# Mutating a minibinder against a Nocardioides universal stress protein

An arginine on a target loop marks one edge of this binding site, which stretches across hydrophobic strand residues to a loop phenylalanine. The target is a universal stress protein from Nocardioides, and the binder is a helical minibinder of 65 residues.

Target sequence: MTTLAVDAEARDLAGAEHLVHRLDEVLGAAQPDDAYVISTHVVRKPTARLVAVLDWPGGPAVEELTALLADRLPDAYVTTDSPAIAEAAARTAGRLARYPGRTRIETVTTVAAVEADSIVDAVQGLAGIDLEPGDTLDLTGFARPVWREGRCVLLVQRAVSGLVPFEMRHQIPCCSDH

Starting binder: DKKELKSIIESFKSGDYKKTSKKLQKAMDKGPLKVIASNFGVDKKNLTVPKMKELVKEIEKYLNA

Backbone model:
């Protein structure tokens, strides 16, 4: 069981998503789609910033991954000693940017399919709206669930067009520039 | 820092949502609230009461960490 924190001093969403993209490029070319999880976490000290946590059951030894990441991401600090790791392990907070089933659910789908085809334990609506398993939602290209009370939760909201994710892709200018 | 974030929580709990929205929008430009809101995918353009409630929960987690 290999868990690492990767800190590139990200201060906003664009920086955090860029770090996850770099990690995916280093790790994902040779790996099964469902091999690892990358989540991002707010770390308070010494200054507030976003830290990525890589969780890779059955992955390489921590020393091997640390050496690889240090070589490929020389601007990042790689450590096994971060409050982000404890937070990810407890599943109390954190935003999942890479996770089992992400590519399968990043389409027009249903509440039931999201829960069946990914690590997402629950789809929850804002303001306590009731959801049905057959309710349609459009997650095309972008689904970012969160750790909440030990569960993986995808937050959604009701819009004129139907159910849409709480977090919208249009807020990632660096990685979405076309 | 902590004082501003606690003030936001208190304003939300008192039900003054216009004051809360104003405080959030001002604090989201920099500092720890910018980081918190970024990791939760909230921006200041559409701060509805349900969104403010979820963001306040994230602020509470940050202060208790």
């Amino acid at each position: 069981m290999t868990t690492l924190a990767v800190d590139a001093e990200a201060r906003d969403l664009a920086g955090a998503e860029h770090l996850v993209h770099r990690l995916d490029e280093v790790l994902g070319a040779a790996q099964p789609d469902d091999a690892y999880v990358i989540s991002t976490h707010v770390v308070r000290k010494p200054t507030a910033r976003l830290v990525a946590v890589l969780d890779w059951p059955g992955g390489p030894a921590v020393e091997e991954l640390t050496a690889l990441l240090a070589d490929r991401l020389p601007d990042a600090y790689v450590t096994t000693d971060s409050p982000a790791i404890a937070e990810a392990a407890a599943r109390t907070a954190g935003r999942l940017a890479r996770y089992p089933g992400r590519t399968r659910i990043e389409t027009v789908t249903t509440v039931a399919a999201v829960e069946a085809d990914s690590i997402v334990d629950a789809v929850q609506g804002l303001a306590g709206i009731d959801l049905e398993p057959g309710d349609t939602l459009d997650l095309t290209g972008f689904a970012r669930p969160v750790w909440r009370e030990g569960r993986c939760v995808l937050l959604v909201q009701r819009a004129v067009s139907g159910l849409v994710p709480f977090e919208m892709r249009h807020q990632i200018p660096c990685c979405s520039d076309h | 820092d902590k004082k501003e974030l606690k003030s936001i929580i208190e304003s939300f709990k008192s039900g003054d949502y216009k004051k809360t929205s104003k405080k959030l929008q001002k604090a989201m430009d920099k500092g720890p609230l910018k980081v918190i809101a970024s990791n939760f995918g909230v921006d200041k353009k559409n701060l509805t009461v349900p969104k403010m409630k979820e963001l306040v929960k994230e602020i509470e987690k940050y202060l208790n960490a």

All structures and effects on binding described here are computed, and none has been tested by experiment. Each mutant is made from the template, the best design so far, and compared with it.

## V35F and F40W

In binder helix 3, V35 nestles among target R11, V42, A48, R49 and L50, while F40 rests on target L155 and F166. Is the V35F/F40W mutant affinity-enhancing, affinity-reducing or neutral?

Result: Strongly affinity-reducing, by prediction. No reliable bound pose emerges. One or both larger rings may overfill the available space.

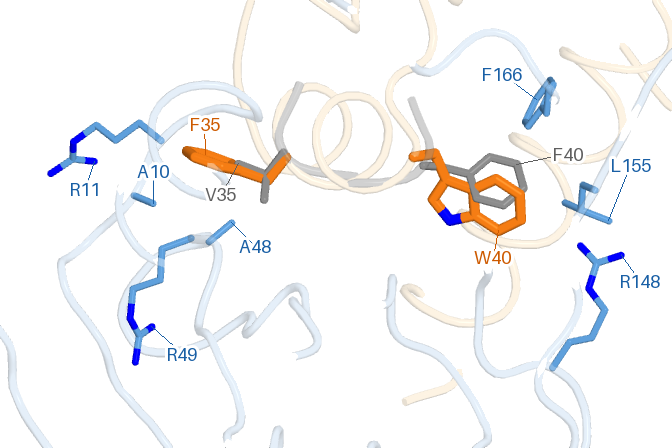
V35F and F40W near target R11, A48, L155 and F166, with old side chains gray, new ones orange and target residues blue. Dashes in these pictures mark polar contacts in a single prediction; the text follows the consensus of the predictions, so the two can differ.

## K34M and F40Y

In helix 3, binder K34 grazes target R11 and D12, and F40 lies against target L155 and F166. Do K34M and F40Y compromise binding?

Result: Yes, predicted binding falls sharply. M34 only brushes target R11. Y40 leaves the old partners for target V146 and hydrogen bonds to the backbone of target G94. Its hydroxyl may draw the ring out of place, though neither mutation is tested alone.

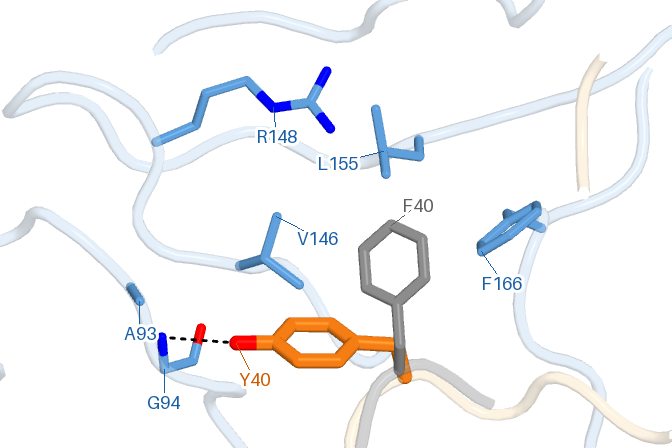
F40Y with target G94, V146, L155 and F166.

## S38Y

Binder S38, in helix 3, sits against target loop residues D12 and L13. Which category fits S38Y: affinity-enhancing, affinity-reducing or affinity-neutral?

Result: Affinity-reducing, by a wide computed margin. The binder cannot be placed with confidence, perhaps because tyrosine needs more room than the loop allows.

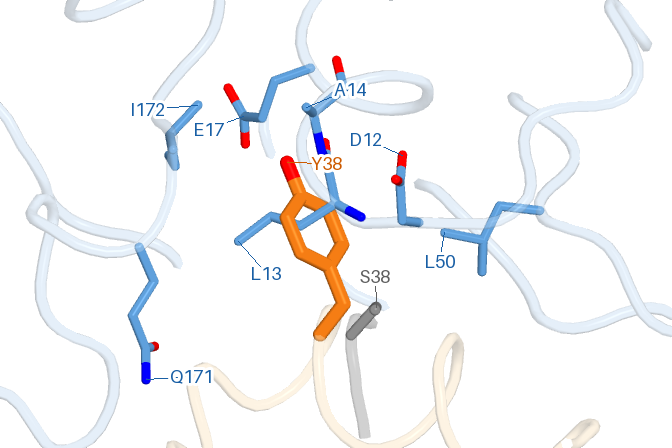
S38Y laid onto the template's pose, beside target D12 and L13.

## E54D

Binder E54, in helix 4, leans on target L126 and forms a salt bridge with target R148. How does E54D change binding?

Result: It severely erodes predicted binding. The pose becomes uncertain. Aspartate keeps the charge but is one carbon shorter, which suggests that reach matters here.

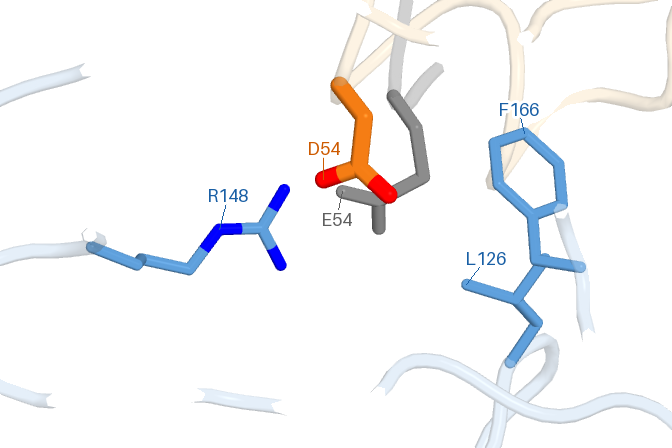
E54D with target L126, R148 and F166.

## N39T and E54Q

Binder N39, in helix 3, hydrogen bonds to the backbone and side chain of target T40, amid target V42, L50 and R95. Binder E54 pairs with target R148. How should the N39T/E54Q mutant be classified?

Result: Heavily affinity-reducing in the model. There is no dependable pose. Threonine lacks asparagine's amide and glutamine lacks glutamate's charge, so either loss could be responsible.

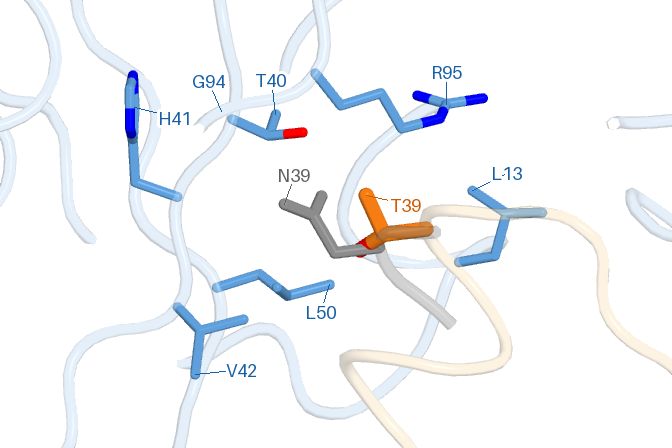
N39T laid onto the template's pose, near target T40, V42, L50 and R95.

## K61M and Y62T

In helix 4, binder K61 hydrogen bonds to the backbone of target T92 and lies near the like charge of target R148. Binder Y62 rests on target V42 and R44. Do K61M and Y62T compromise binding?

Result: Yes, they are predicted to weaken it. M61 contacts target A93 and R148, T62 keeps the tyrosine's partners, and binder E58 gains a salt bridge to target R148. However, the hydrogen bonds from binder K61 and L63 disappear. Those losses, or the missing ring, may outweigh the gains.

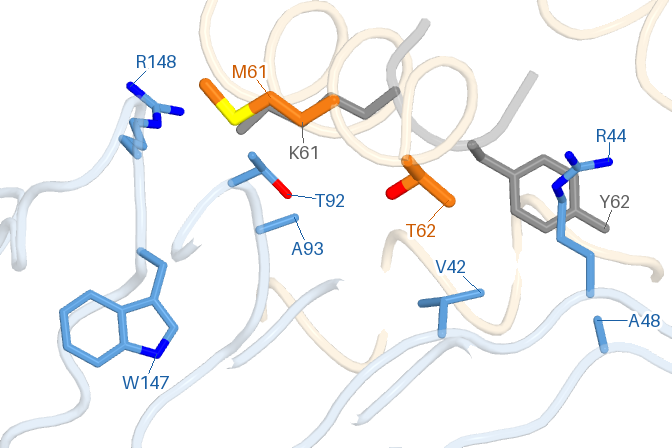
K61M and Y62T with target V42, R44, T92, A93 and R148.

## D43T and Y62I

Binder loop residue D43 skims target Q171, while Y62 covers target V42 and R44. Into which category does D43T with Y62I fall?

Result: Affinity-reducing, with a large predicted loss. No trustworthy pose remains. A branched side chain may substitute poorly for the flat ring, but D43T could also contribute.

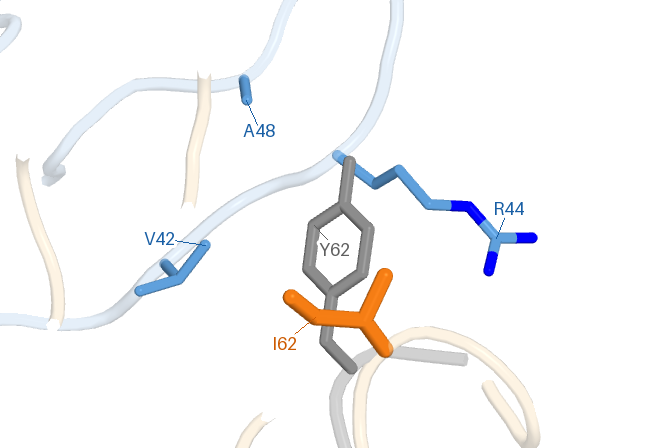
Y62I laid onto the template's pose, beside target V42, R44 and A48.

## E54D and L63N

Binder E54 meets target L126 and R148. Further along helix 4, the L63 backbone hydrogen bonds to target R44. What do E54D and L63N do to binding?

Result: They erode modeled binding. D54 keeps the salt bridge but loses contact with target L126, again suggesting that length matters, and N63 scarcely reaches target R44. The contacts do not explain why this pair suffers less than E54D alone.

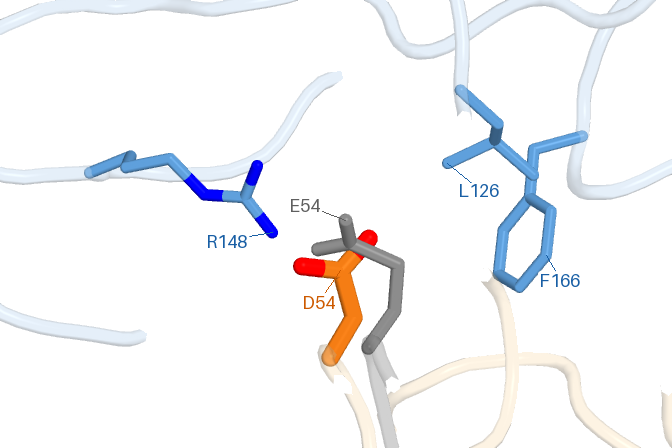
E54D beside target L126, R148 and F166.

## I36V

Binder I36, in helix 3, touches target V42. Is I36V affinity-enhancing, affinity-reducing or neutral?

Result: About neutral, by prediction, so the template stays. Valine makes the same contact, and isoleucine's extra carbon appears dispensable.

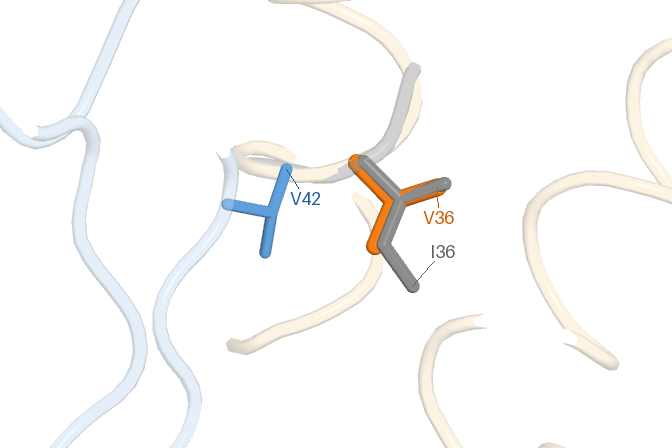
I36V with target V42.

## E58R and A65I

Binder E58, in helix 4, brushes target R148, and the terminal A65 brushes target R44. Do E58R and A65I compromise binding?

Result: Yes, the expected loss is severe. The model finds no convincing pose. Arginine may repel target R148, although added bulk at the terminus cannot be ruled out.

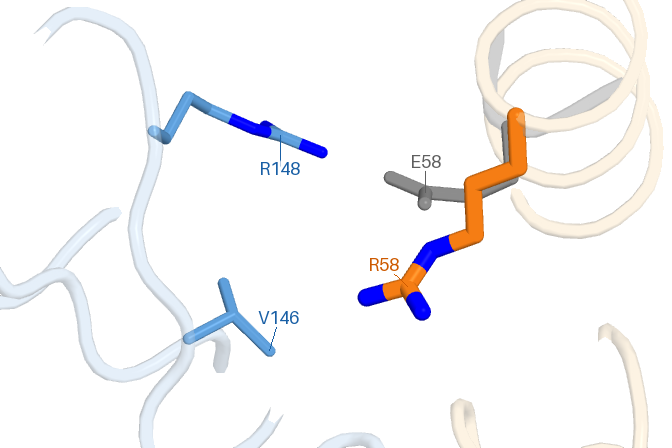
E58R laid onto the template's pose, near target V146 and R148.

## N64K and A65S

Binder N64 ends helix 4 without a consistent target contact, and A65 lightly touches target R44. Which category suits N64K with A65S?

Result: Affinity-enhancing in the model, and this mutant becomes the template. The S65 backbone hydrogen bonds to target R44, which K64 only grazes. The new bond may secure the binder's tail, but either mutation could bring it about.

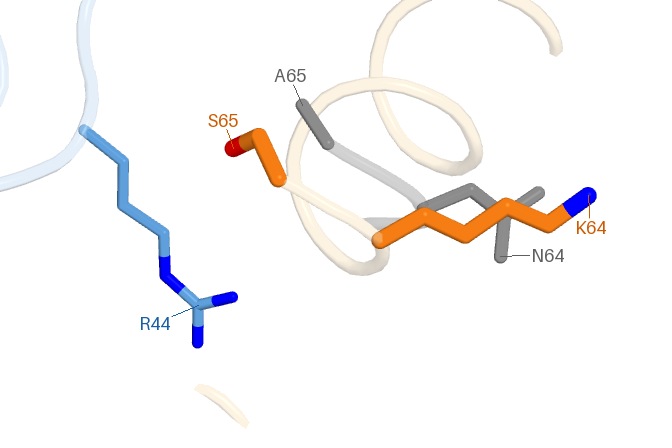
N64K and A65S beside target R44.

## K2D

Binder K2, in helix 1, holds a positive charge close to target R44. How does K2D change binding?

Result: It boosts predicted binding and joins the template. D2 forms a salt bridge with target R44, so the gain probably comes from turning repulsion into attraction.

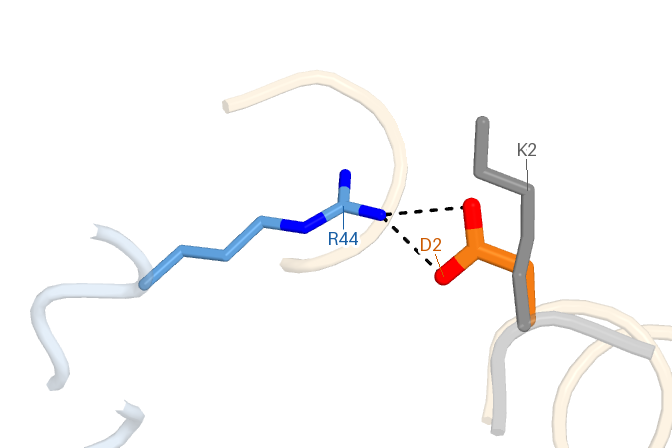
K2D beside target R44.

## S38F

In this template, binder S38 lies against target D12 and L13 and hydrogen bonds to the latter's backbone. How should S38F be classified?

Result: Affinity-reducing, as computed. F38 touches both residues but cannot make the hydrogen bond, and binder S65 loses its bond to target R44. Together with S38Y, this suggests that the loop suits a small polar neighbor.

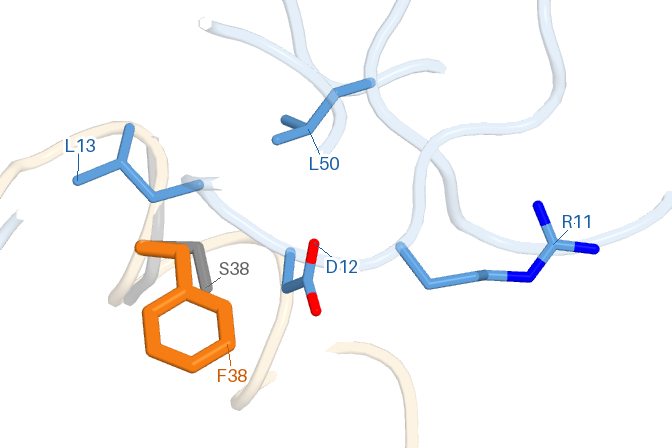
S38F with target R11, D12, L13 and L50.

## G41N and L63Y

Binder loop residue G41 just reaches target E167 and Q171, and the L63 backbone bonds to target R44. Do G41N and L63Y compromise binding?

Result: Yes, modeled binding is far weaker. N41 contacts target L13 and E167 and bonds to the backbone of target M168, but Y63 has no lasting contact. Binder V35, N39 and Y62 each lose some packing, hinting that the pair shifts the wider interface.

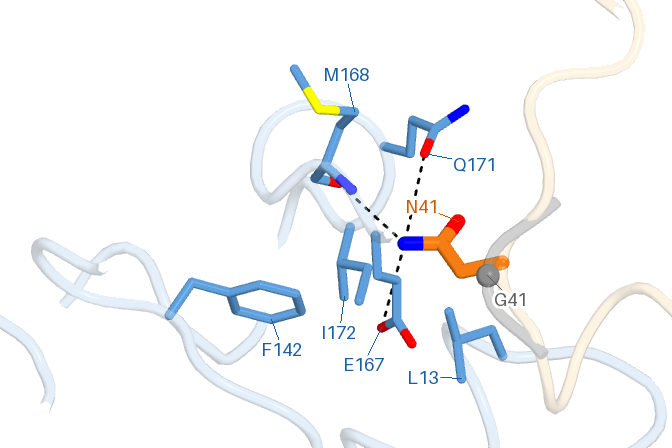
G41N with target L13, E167, M168 and Q171.

## N39G and G41N

Binder N39 hydrogen bonds to target T40, while G41 lies at the fringe of target E167 and Q171. Which category fits N39G with G41N?

Result: Affinity-reducing, by prediction. N41 hydrogen bonds to target E167 and Q171, but G39 loses target T40 and hardly meets its other neighbors. The new bonds apparently cannot make up for the vacated pocket.

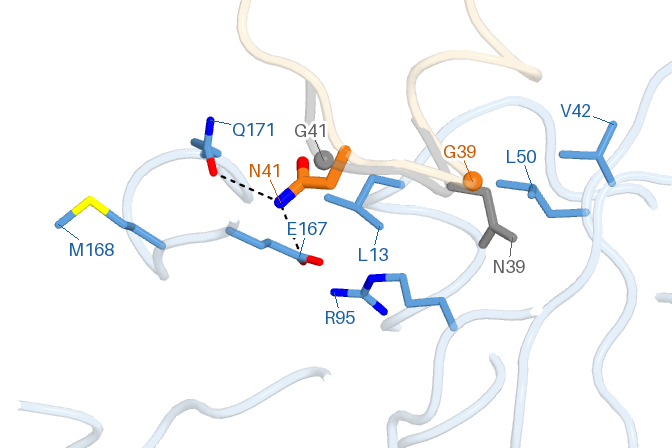
N39G and G41N with target V42, L50, R95, E167 and Q171.

## N39L

Binder N39 combines hydrogen bonds to target T40 with packing against target V42, L50 and R95. What does N39L do to binding?

Result: It erodes expected binding. Leucine fits against target V42, G94 and R95 but makes no hydrogen bonds. Its size resembles asparagine's, so the amide is probably what this pocket needs.

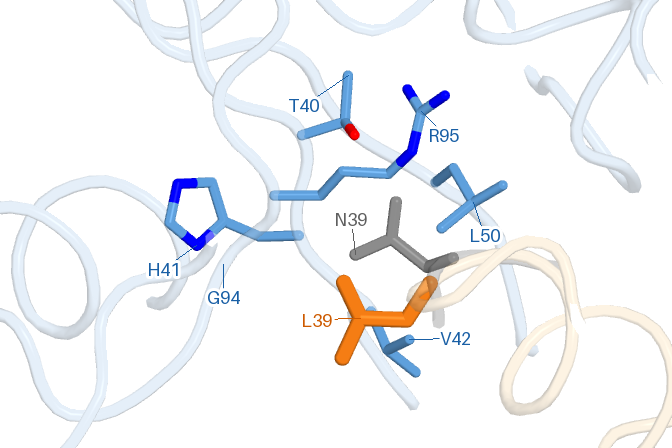
N39L with target T40, V42, G94 and R95.

## P50I and K51V

In helix 4, binder P50 touches target L126, and K51 lies along target F166. Is the P50I/K51V mutant affinity-enhancing, affinity-reducing or neutral?

Result: Affinity-enhancing, by prediction, and both mutations are kept. I50 contacts target L126 and A127, while V51 retains target F166. Binder F40 trades target L155 for L126, binder N46 hydrogen bonds to target Q157, and binder K61 swaps target T92 for a salt bridge with target E87. Aliphatic side chains plausibly suit this hydrophobic patch, though the two mutations' contributions cannot be separated.

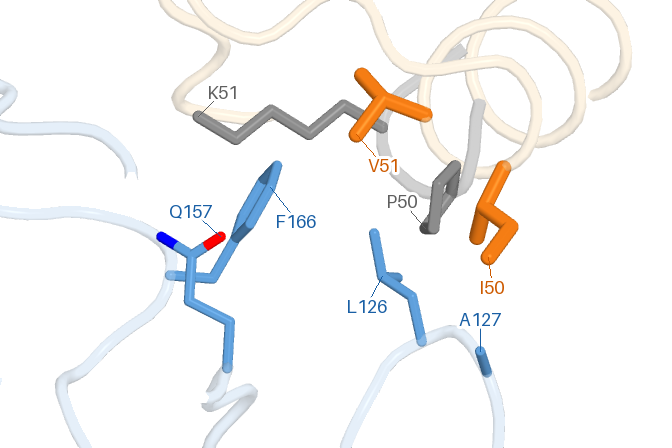
P50I and K51V with target L126, A127, Q157 and F166.

## What does this target want from a binder?

The best design carries K2D, P50I, K51V, N64K and A65S. Its interface is modeled with confidence, and it is predicted to bind far better than the start.

Final binder: DDKELKSIIESFKSGDYKKTSKKLQKAMDKGPLKVIASNFGVDKKNLTVIVMKELVKEIEKYLKS

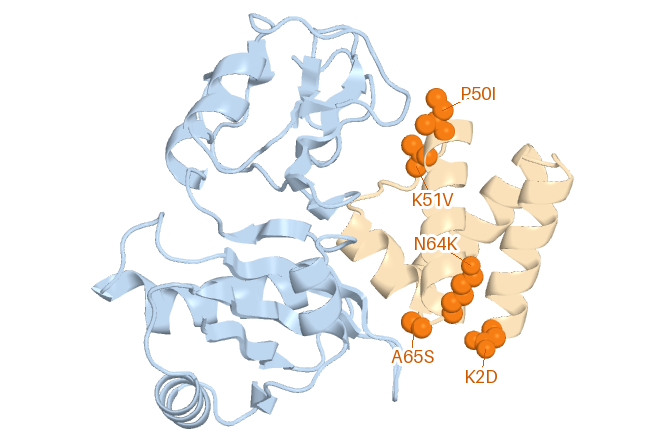
The final complex, with the target pale blue, the binder pale orange and side chains that differ from the start as orange spheres.

On binder helix 3, the predictions favor a compact hydrophobic residue at 35, a small polar one at 38, an asparagine at 39 to bond with target T40, and a phenylalanine at 40 against target F166. Position 36 accepts isoleucine or valine.

On helix 4, they favor aliphatic residues at 50 and 51 over target L126, A127 and F166, and a glutamate at 54 that spans target L126 and R148. Around target R44, they favor an acidic residue at binder position 2, tyrosine at 62, and backbone hydrogen bonds from 63 and 65.

The predictions disfavor aromatic bulk at 38, loss of the amide at 39, a shorter acid at 54 and a positive charge at 2. With less certainty, because the mutations come in pairs, they also disfavor larger side chains at 35 and 40, arginine at 58, and replacing binder Y62 or L63. Several mutants gain contacts yet lose predicted affinity, so a new contact should be weighed against those it displaces.